The binder covers a mostly helical face of an OmpR/PhoB-type domain-containing protein from an Erysipelotrichaceae bacterium, along with neighbouring loops and the edge of a strand. It is a nanobody, numbered sequentially along its chain instead of by an antibody scheme. Every structure and binding outcome here is predicted by computation, not measured.

Target: MEINMKLHLNKETRTVTSNGKSSRLTPIEYDILSYLMKHEDEVKSPEEIYQNVWKDDPFDCHLVISVHMRHIREKIEINPSRPQLIRVLRGKGYRFRESE

Starting nanobody: QVQLQESGGGLVQAGGSLRLSCAASGSLSSMYVNGWYRQAPGKEREFVAGITPSGFPFYADSVKGRFTISRDNAKNTVYLQMNSLKPEDTAVYYCAVIMPTGDGDDEDYFDFTFYWGQGTQVTVSS

Predicted complex (target, then binder):
């Protein structure tokens, strides 16, 4: 079974489109998703994500990132509780990978 | 189970202030985020503010600088101070408790269970 998960980000409207479904992203959600997509297949720690998006030293950032990540998954994943596009690697961070 | 009770909503003129409160009770873990969400008519529910167990606040861009979240851990109560209110802030405001649930599943290490209050109406008139 194959699902086409190719995402399109529109920077001007901050929308993400997948298979005809469009969702609006907050500025923070857009920045997080854009960062991960730019670094496809790379594992990014919560600290790395926080530093890139907030441009500030991370502090207590794991839960902050997790809350925003859940909001992103609700907009791009078929099942946010079993994500296919943004996977967590336990103890390491998050990785974006489109399906083949 | 977690019960949440919001209070403090109401009608206010633009430029005014309101303070929302949310008391939580029940089975709370030590690792949860308190949050506020809002939903205007015809719109999707959106994140407003959150606060970590260590007291670190974080905000949606649309409210940063105007809203302040705080928490009294002894009372299990979170507050949202809303200043410089705009008509666009008109919505039902929902308190949330967001608890990590990754203890039995490696793939969902950062998954969450959400508990919601019943909501409190905030109306900002011009």
């Amino acid at each position: 079974m194959e699902i086409n998960m190719k995402l399109h980000l529109n920077k001007e409207t901050r929308t993400v489109t997948s298979n005809g479904k469009s969702s609006r992203l907050t500025p923070i959600e857009y920045d997080i998703l854009s960062y991960l997509m730019k670094h496809e297949d790379e594992v990014k720690s919560p600290e790395e994500i926080y530093q890139n998006v907030w441009k500030d030293d991370p502090f207590d950032c794991h839960l902050v990132i997790s809350v925003h990540m859940r909001h992103i998954r609700e907009k791009i994943e078929i099942n946010p509780s079993r994500p296919q596009l943004i996977r967590v690697l336990r103890g390491k961070g998050y990785r974006f990978r489109e399906s083949e | 189970q977690v019960q949440l009770q919001e209070s403090g909503g109401g009608l206010v003129q633009a430029g005014g202030s309101l303070r929302l409160s949310c008391a939580a009770s029940g089975s709370l873990s030590s690792m949860y985020v308190n949050g506020w969400y809002r939903q205007a008519p015809g719109k999707e529910r959106e994140f407003v503010a959150g606060i970590t167990p260590s007291g670190f606040p974080f905000y949606a861009d649309s409210v940063k600088g105007r809203f302040t979240i705080s928490r009294d851990n002894a009372k299990n109560t979170v507050y949202l101070q809303m200043n410089s209110l705009k008509p666009e802030d008109t919505a039902v405001y929902y308190c949330a408790v967001i608890m990590p649930t990754g203890d039995g599943d490696d793939e969902d290490y950062f998954d969450f269970t959400f508990y919601w209050g019943q909501g409190t109406q905030v109306t900002v008139s011009s």

Substitutions are always in the nanobody. Each design is built from, and compared with, the working design, meaning the best one so far.

How do F56T and F112P look for binding? Promising: predicted binding improves, and this becomes the working design. In CDR2, T56 gives up the phenylalanine's contact with target F59 and V64. In CDR3, P112 still meets target S66 and adds R70. The compact proline may fit the helix better, but neither substitution is tested alone.

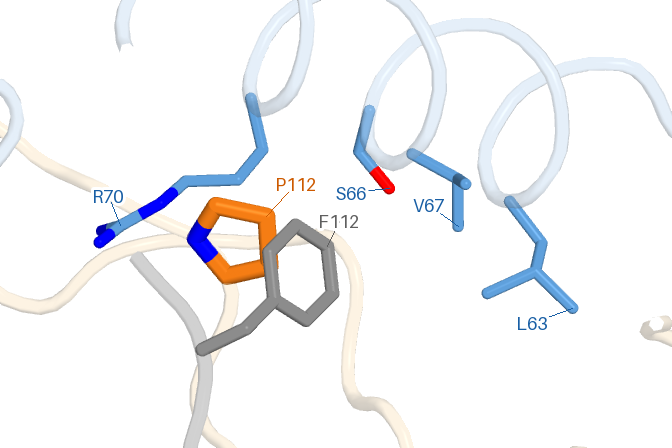
F112P beside target L63, S66, V67 and R70, with the old side chain gray, the new one orange and target residues blue. These views use one predicted model apiece and draw its polar contacts as dashes; the description keeps to bonds found in a majority of the models.

What is the verdict on Y32A with S54R? Detrimental, by prediction, so both are dropped. Position 32 in CDR1 has no lasting target contact either way. In CDR2, R54 stays against target F59 and D60 but loses the serine's hydrogen bonds to D60, and the nanobody shifts. Either substitution could be responsible.

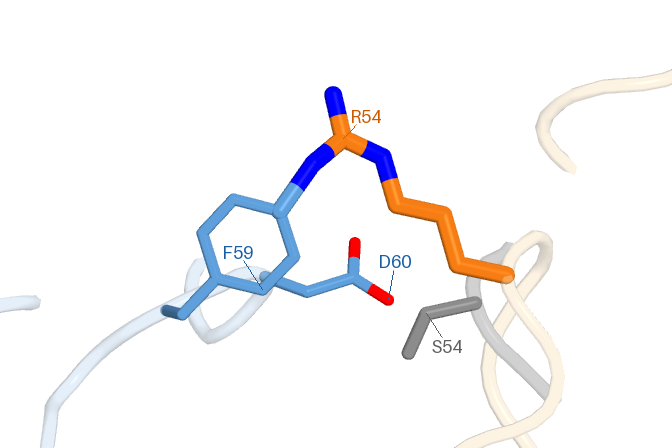
S54R beside target F59 and D60.

If the budget covers only gains in binding, does the set Y59I, P100R, F110G and P112L qualify? It does: predicted binding goes up, and all four are kept. In CDR3, R100 loses touch with target L63, G110 gives up V88 and a backbone hydrogen bond to R73, and L112 trades R70 for V67. Nanobody position 59 stays off the target. Nanobody V33 and P53 regain hydrophobic contact with target V67 and L63 respectively, which may offset the losses.

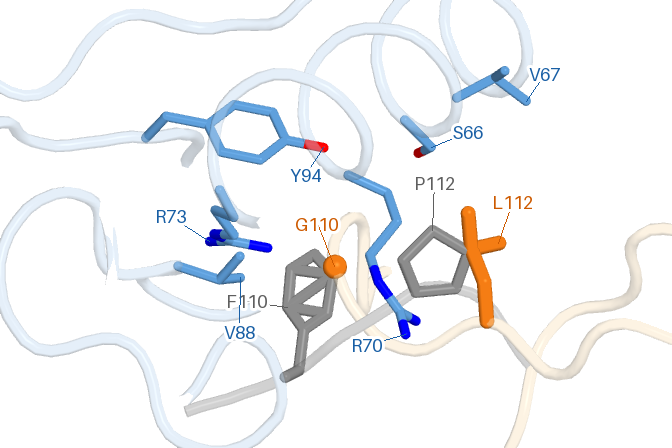
P112L and F110G with target S66, V67, R70, R73 and V88.

What does S54R alone do to affinity? Predicted affinity increases, and the arginine is carried forward. It rests against target D60 in place of the serine's hydrogen bond. No salt bridge appears, though positive charge near an aspartate may help. The earlier setback could therefore reflect Y32A or the different surrounding sequence.

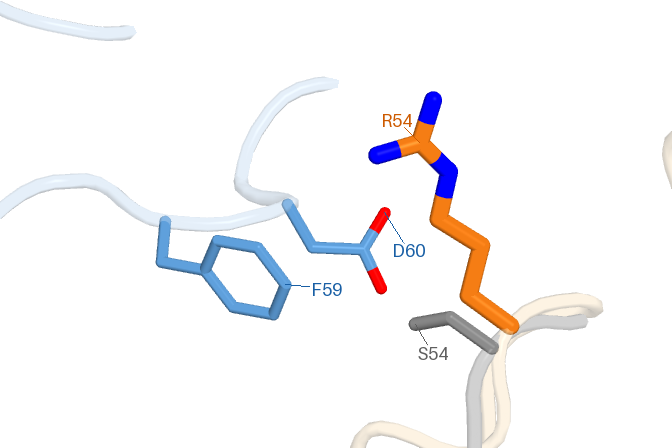
S54R with target F59 and D60.

Does T52L make a stronger binder, a weaker one or no change? A much weaker one in the prediction, so T52 stays. This CDR2 threonine hydrogen bonds to target D60. Leucine touches D60 and V64 but cannot make that bond, the nanobody moves, and its T56, which by now also bonds to D60, lets go. The spot seems to need a small polar side chain.

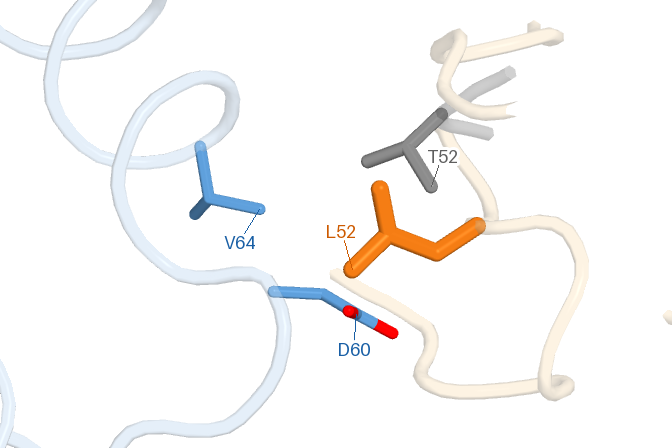
T52L beside target D60 and V64.

How does binding look with R100F and L112P? Promising: it is predicted to improve, and both join the working design. R100 only grazes the helix, whereas F100 lies across target L63, S66 and V67, a largely nonpolar patch that should suit an aromatic ring. P112 retains contact with target R70, though not the leucine's backbone hydrogen bond. Nanobody D103 and D111 also gain salt bridges to target R90 and R70 respectively.

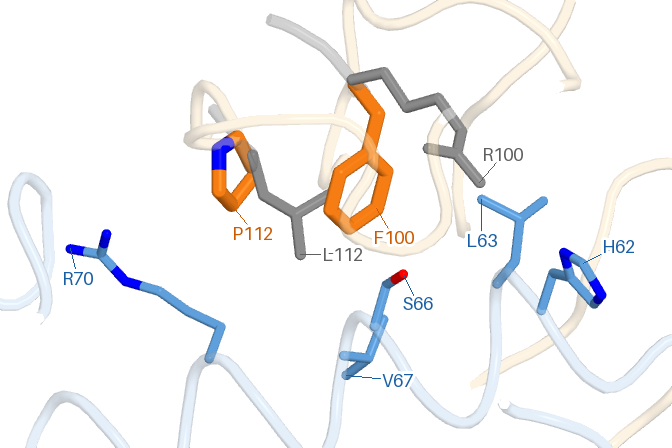
R100F and L112P with target H62, L63, S66, V67 and R70.

And the verdict on M31Y with I98T? Strongly detrimental to predicted binding, and neither is kept. Position 31 in CDR1 only brushes target L63 before and after. In CDR3, the smaller, polar T98 loses the isoleucine's contact with target V67, a plausible cost. The nanobody also shifts, and its D103 parts from target R90.

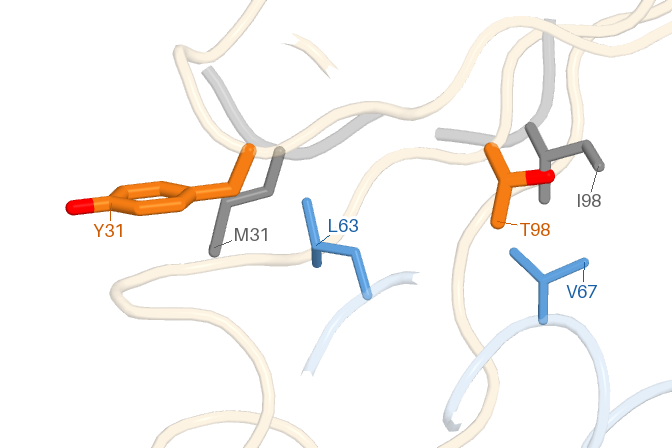
I98T and M31Y with target L63 and V67.

Would T56R, I98V, D103Y and D106E together earn a place in the budget? No: predicted binding goes down sharply. R56 leaves target D60 to hydrogen bond with Y50 and the backbone of D57 and F59, and the nanobody sits differently. V98 falls short of target V67, Y103 loses the R90 salt bridge, and E106 loses a faint contact. The new bonds apparently cannot repay these losses.

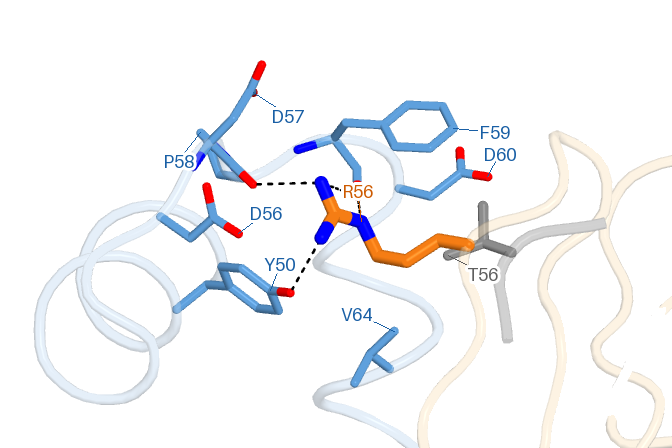
T56R among target Y50, D57, F59 and D60.

How do T56N and F100W affect affinity? Predicted affinity decreases, so the working design stands. N56 hydrogen bonds to the backbone of target F59 instead of to D60. W100 covers the same target residues as phenylalanine, so its extra bulk reaches nothing new. Nanobody D103 again loses target R90.

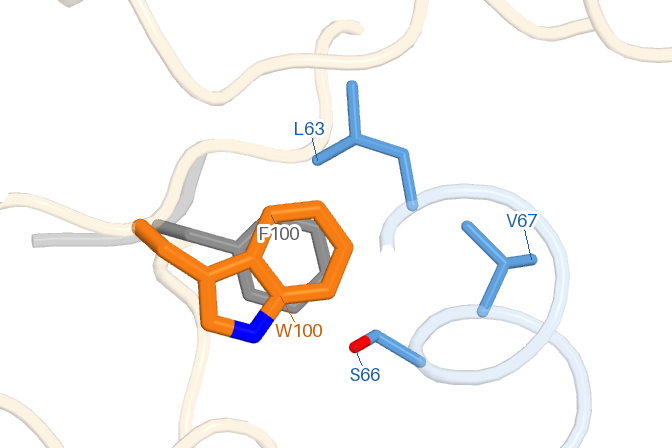
F100W over target L63, S66 and V67.

Where does P112R fall: stronger, weaker or unchanged? Far weaker, by prediction, and it is discarded. Proline sits against target R70, but the arginine variant cannot be placed reliably, so its contacts are unknown. A long, positive side chain beside another arginine could bring both crowding and repulsion.

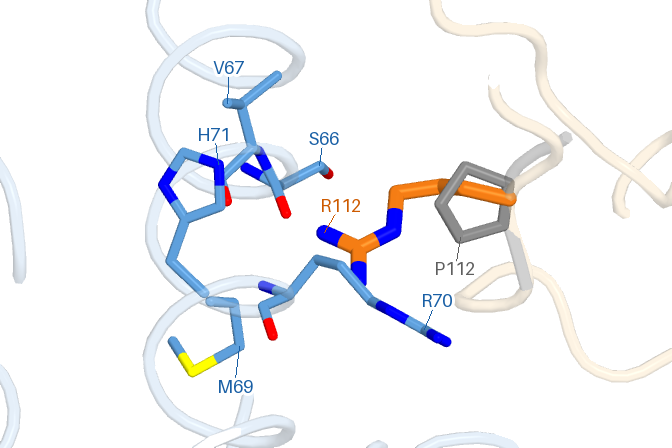
P112R laid onto the earlier design's pose, near target S66, V67, R70 and H71.

How do I98L and E107I look for binding? Poor: modelled binding deteriorates, and both are left behind. L98 still touches target V67. In CDR3, E107 lies against target P46 and the G91, K92 and G93 stretch, whereas I107 meets H62 instead. Leaving that site may matter, as may the changed branching at 98.

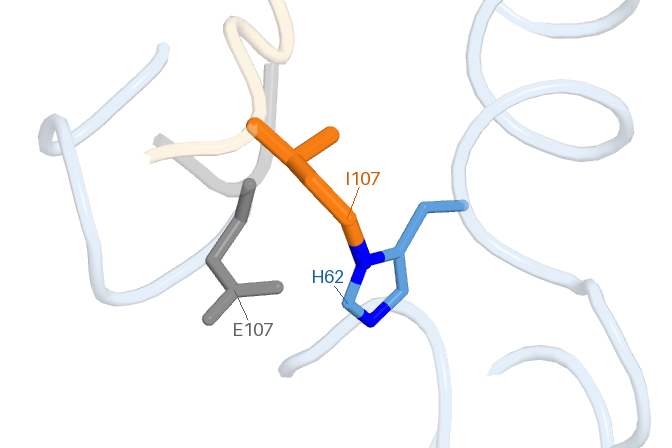
E107I near target H62, with the old binder laid onto the new pose.

What is the verdict on E107Q with Y109S? Detrimental in the prediction, so neither is adopted. Q107 also leaves the glutamate's site and just skims target R90. S109 loses the tyrosine's contact with target H62 and L63, presumably because it is too short to cover them.

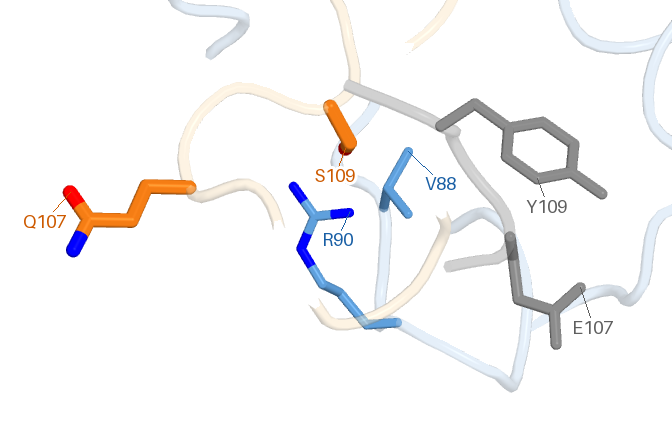
E107Q and Y109S near target V88 and R90, with the old binder laid onto the new pose.

Do T52W and Y109N qualify on a budget reserved for improvements? They do not: predicted binding falls steeply, and no dependable arrangement of the complex emerges. The pair removes both the threonine that bonds to target D60 and the ring that covers H62 and L63. Tryptophan probably suits position 52 no better than leucine, though its share of the damage is unknown.

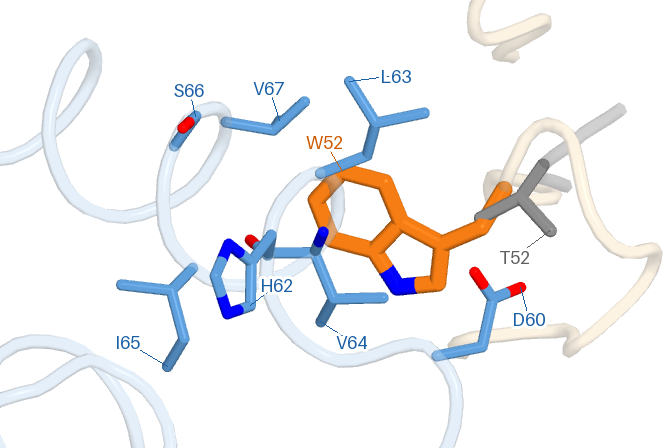
T52W laid onto the earlier design's pose, near target D60, L63, V64 and V67.

What effect do F100L and D108N have on affinity? Predicted affinity decreases greatly, and both are rejected. L100 keeps target L63 and S66 but misses V67. Neutral N108 loses the aspartate's salt bridge to target R73 and its contact with V88 and Y94. Nanobody D103 and D111 also lose their bonds to target R90 and S81, suggesting a wider loosening of CDR3.

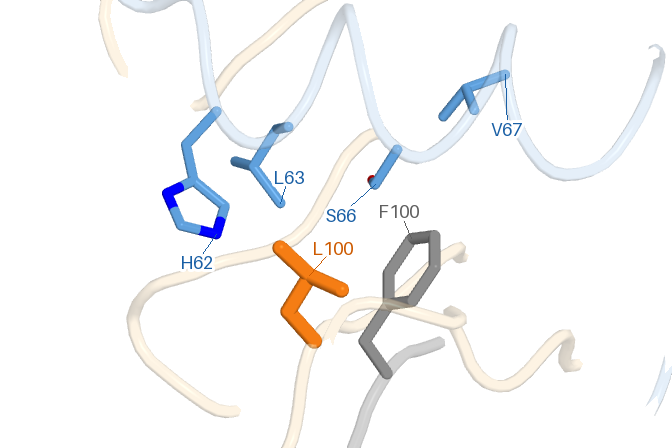
F100L beside target H62, L63, S66 and V67.

Is the design with Y32S and I59Y stronger, weaker or the same? Stronger, by prediction, and it becomes the working design. S32 gives up a marginal contact with target L63. The restored Y59 grazes target I28, which framework residue D61 of the nanobody now meets too. These small changes do not clearly explain the gain.

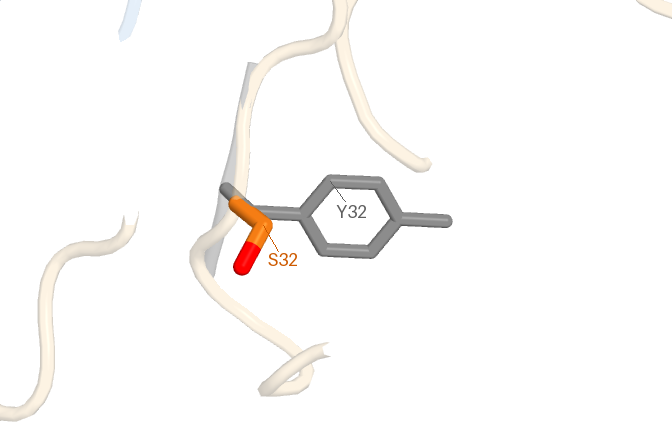
Y32S, with no target residue close enough to be drawn.

How does binding look with F58L, D105W, D111Y and F114Y? Very poor: it is predicted to deteriorate badly, so none is kept. L58 preserves the contacts with target V64, V67 and H68. W105 spreads over a broad area from target H62 to Y94 but forfeits the R90 salt bridge. Y111 loses the R70 salt bridge and S81 hydrogen bond, Y114 only skims R70, and the nanobody shifts. Added surface seems a poor exchange for paired charges.

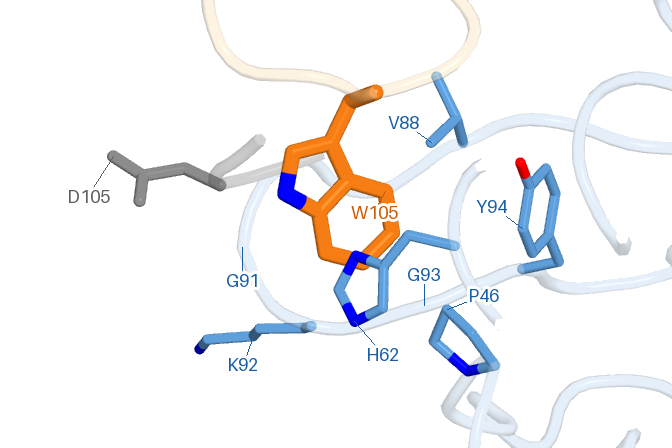
D105W near target P46, H62, V88 and Y94, with the old binder laid onto the new pose.

What is the verdict on D108L? Neutral: predicted binding is about the same, and D108 stays. Both side chains touch target V88, and the aspartate shows no salt bridge to R73 in this working design. Its charge appears dispensable here.

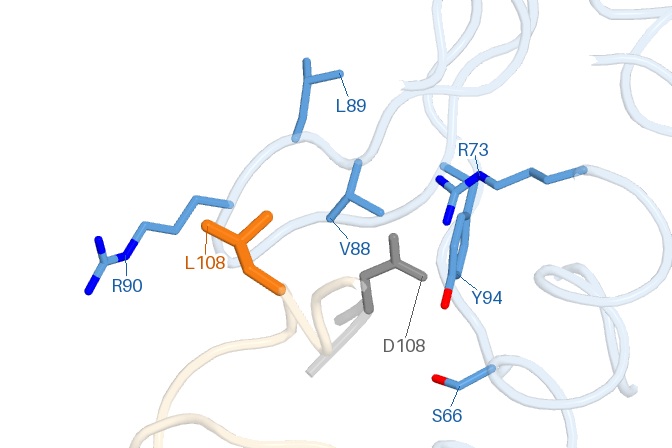
D108L near target R73, V88, R90 and Y94.

Would V33M, T52L, D105Y and D111L make the budget? No: predicted binding drops a long way, and the working design is unchanged. M33 keeps target V67 but loses L63, and L52 again forfeits the D60 hydrogen bond. Y105 and L111 find nearby target surface but give up the salt bridges to R90 and R70, and the nanobody moves. T52L was harmful alone, so the others' contributions are uncertain.

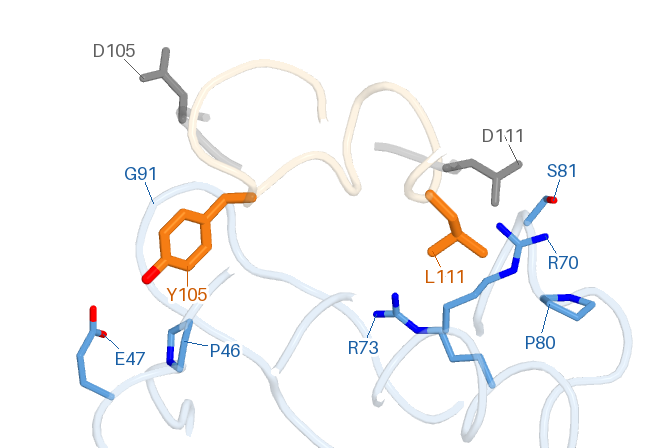
D111L and D105Y with target P46, R70, R73, S81 and G91.

The best design overall is the one reached with Y32S and I59Y. It differs from the start by Y32S, S54R, F56T, P100F, F110G and F112P, and is predicted to bind far better, with a confidently modelled interface.

Final nanobody: QVQLQESGGGLVQAGGSLRLSCAASGSLSSMSVNGWYRQAPGKEREFVAGITPRGTPFYADSVKGRFTISRDNAKNTVYLQMNSLKPEDTAVYYCAVIMFTGDGDDEDYGDPTFYWGQGTQVTVSS

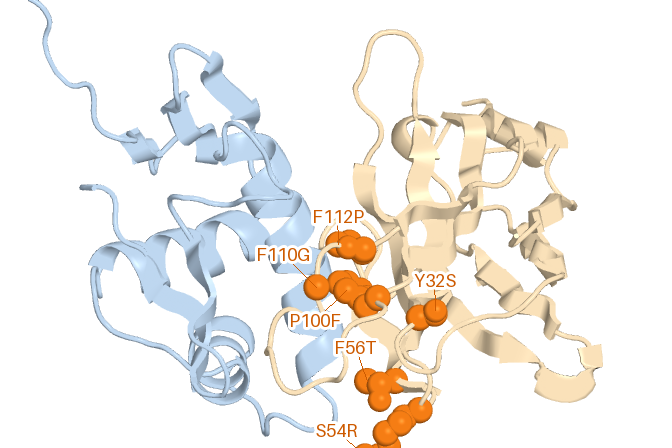
The whole final complex, with the target pale blue, the binder pale orange and side chains that differ from the start as orange spheres.

The predictions favor a nonpolar centre with polar partners around it. Target L63, V64 and V67 are covered by the nanobody's V33, P53, F58, I98 and F100, with Y109 over target H62 and L63. Framework Y37 and F47 meet target H71. At target D60, the favored arrangement is small hydrogen-bonding threonines at nanobody 52 and 56, with R54 alongside. Target R90 pairs with nanobody D103 and D105, while target R70 pairs with D111 and is flanked by P112 and F114.

The clearest things to avoid are a larger nonpolar residue at nanobody 52 and arginine at 112, each of which sharply lowers predicted binding when tested alone. Designs that replace I98, E107, Y109 or the aspartates facing R70 and R90 also fare worse, though always with other substitutions present. Position 108 tolerates leucine, and extra bulk elsewhere is not favored when it costs a hydrogen bond or salt bridge.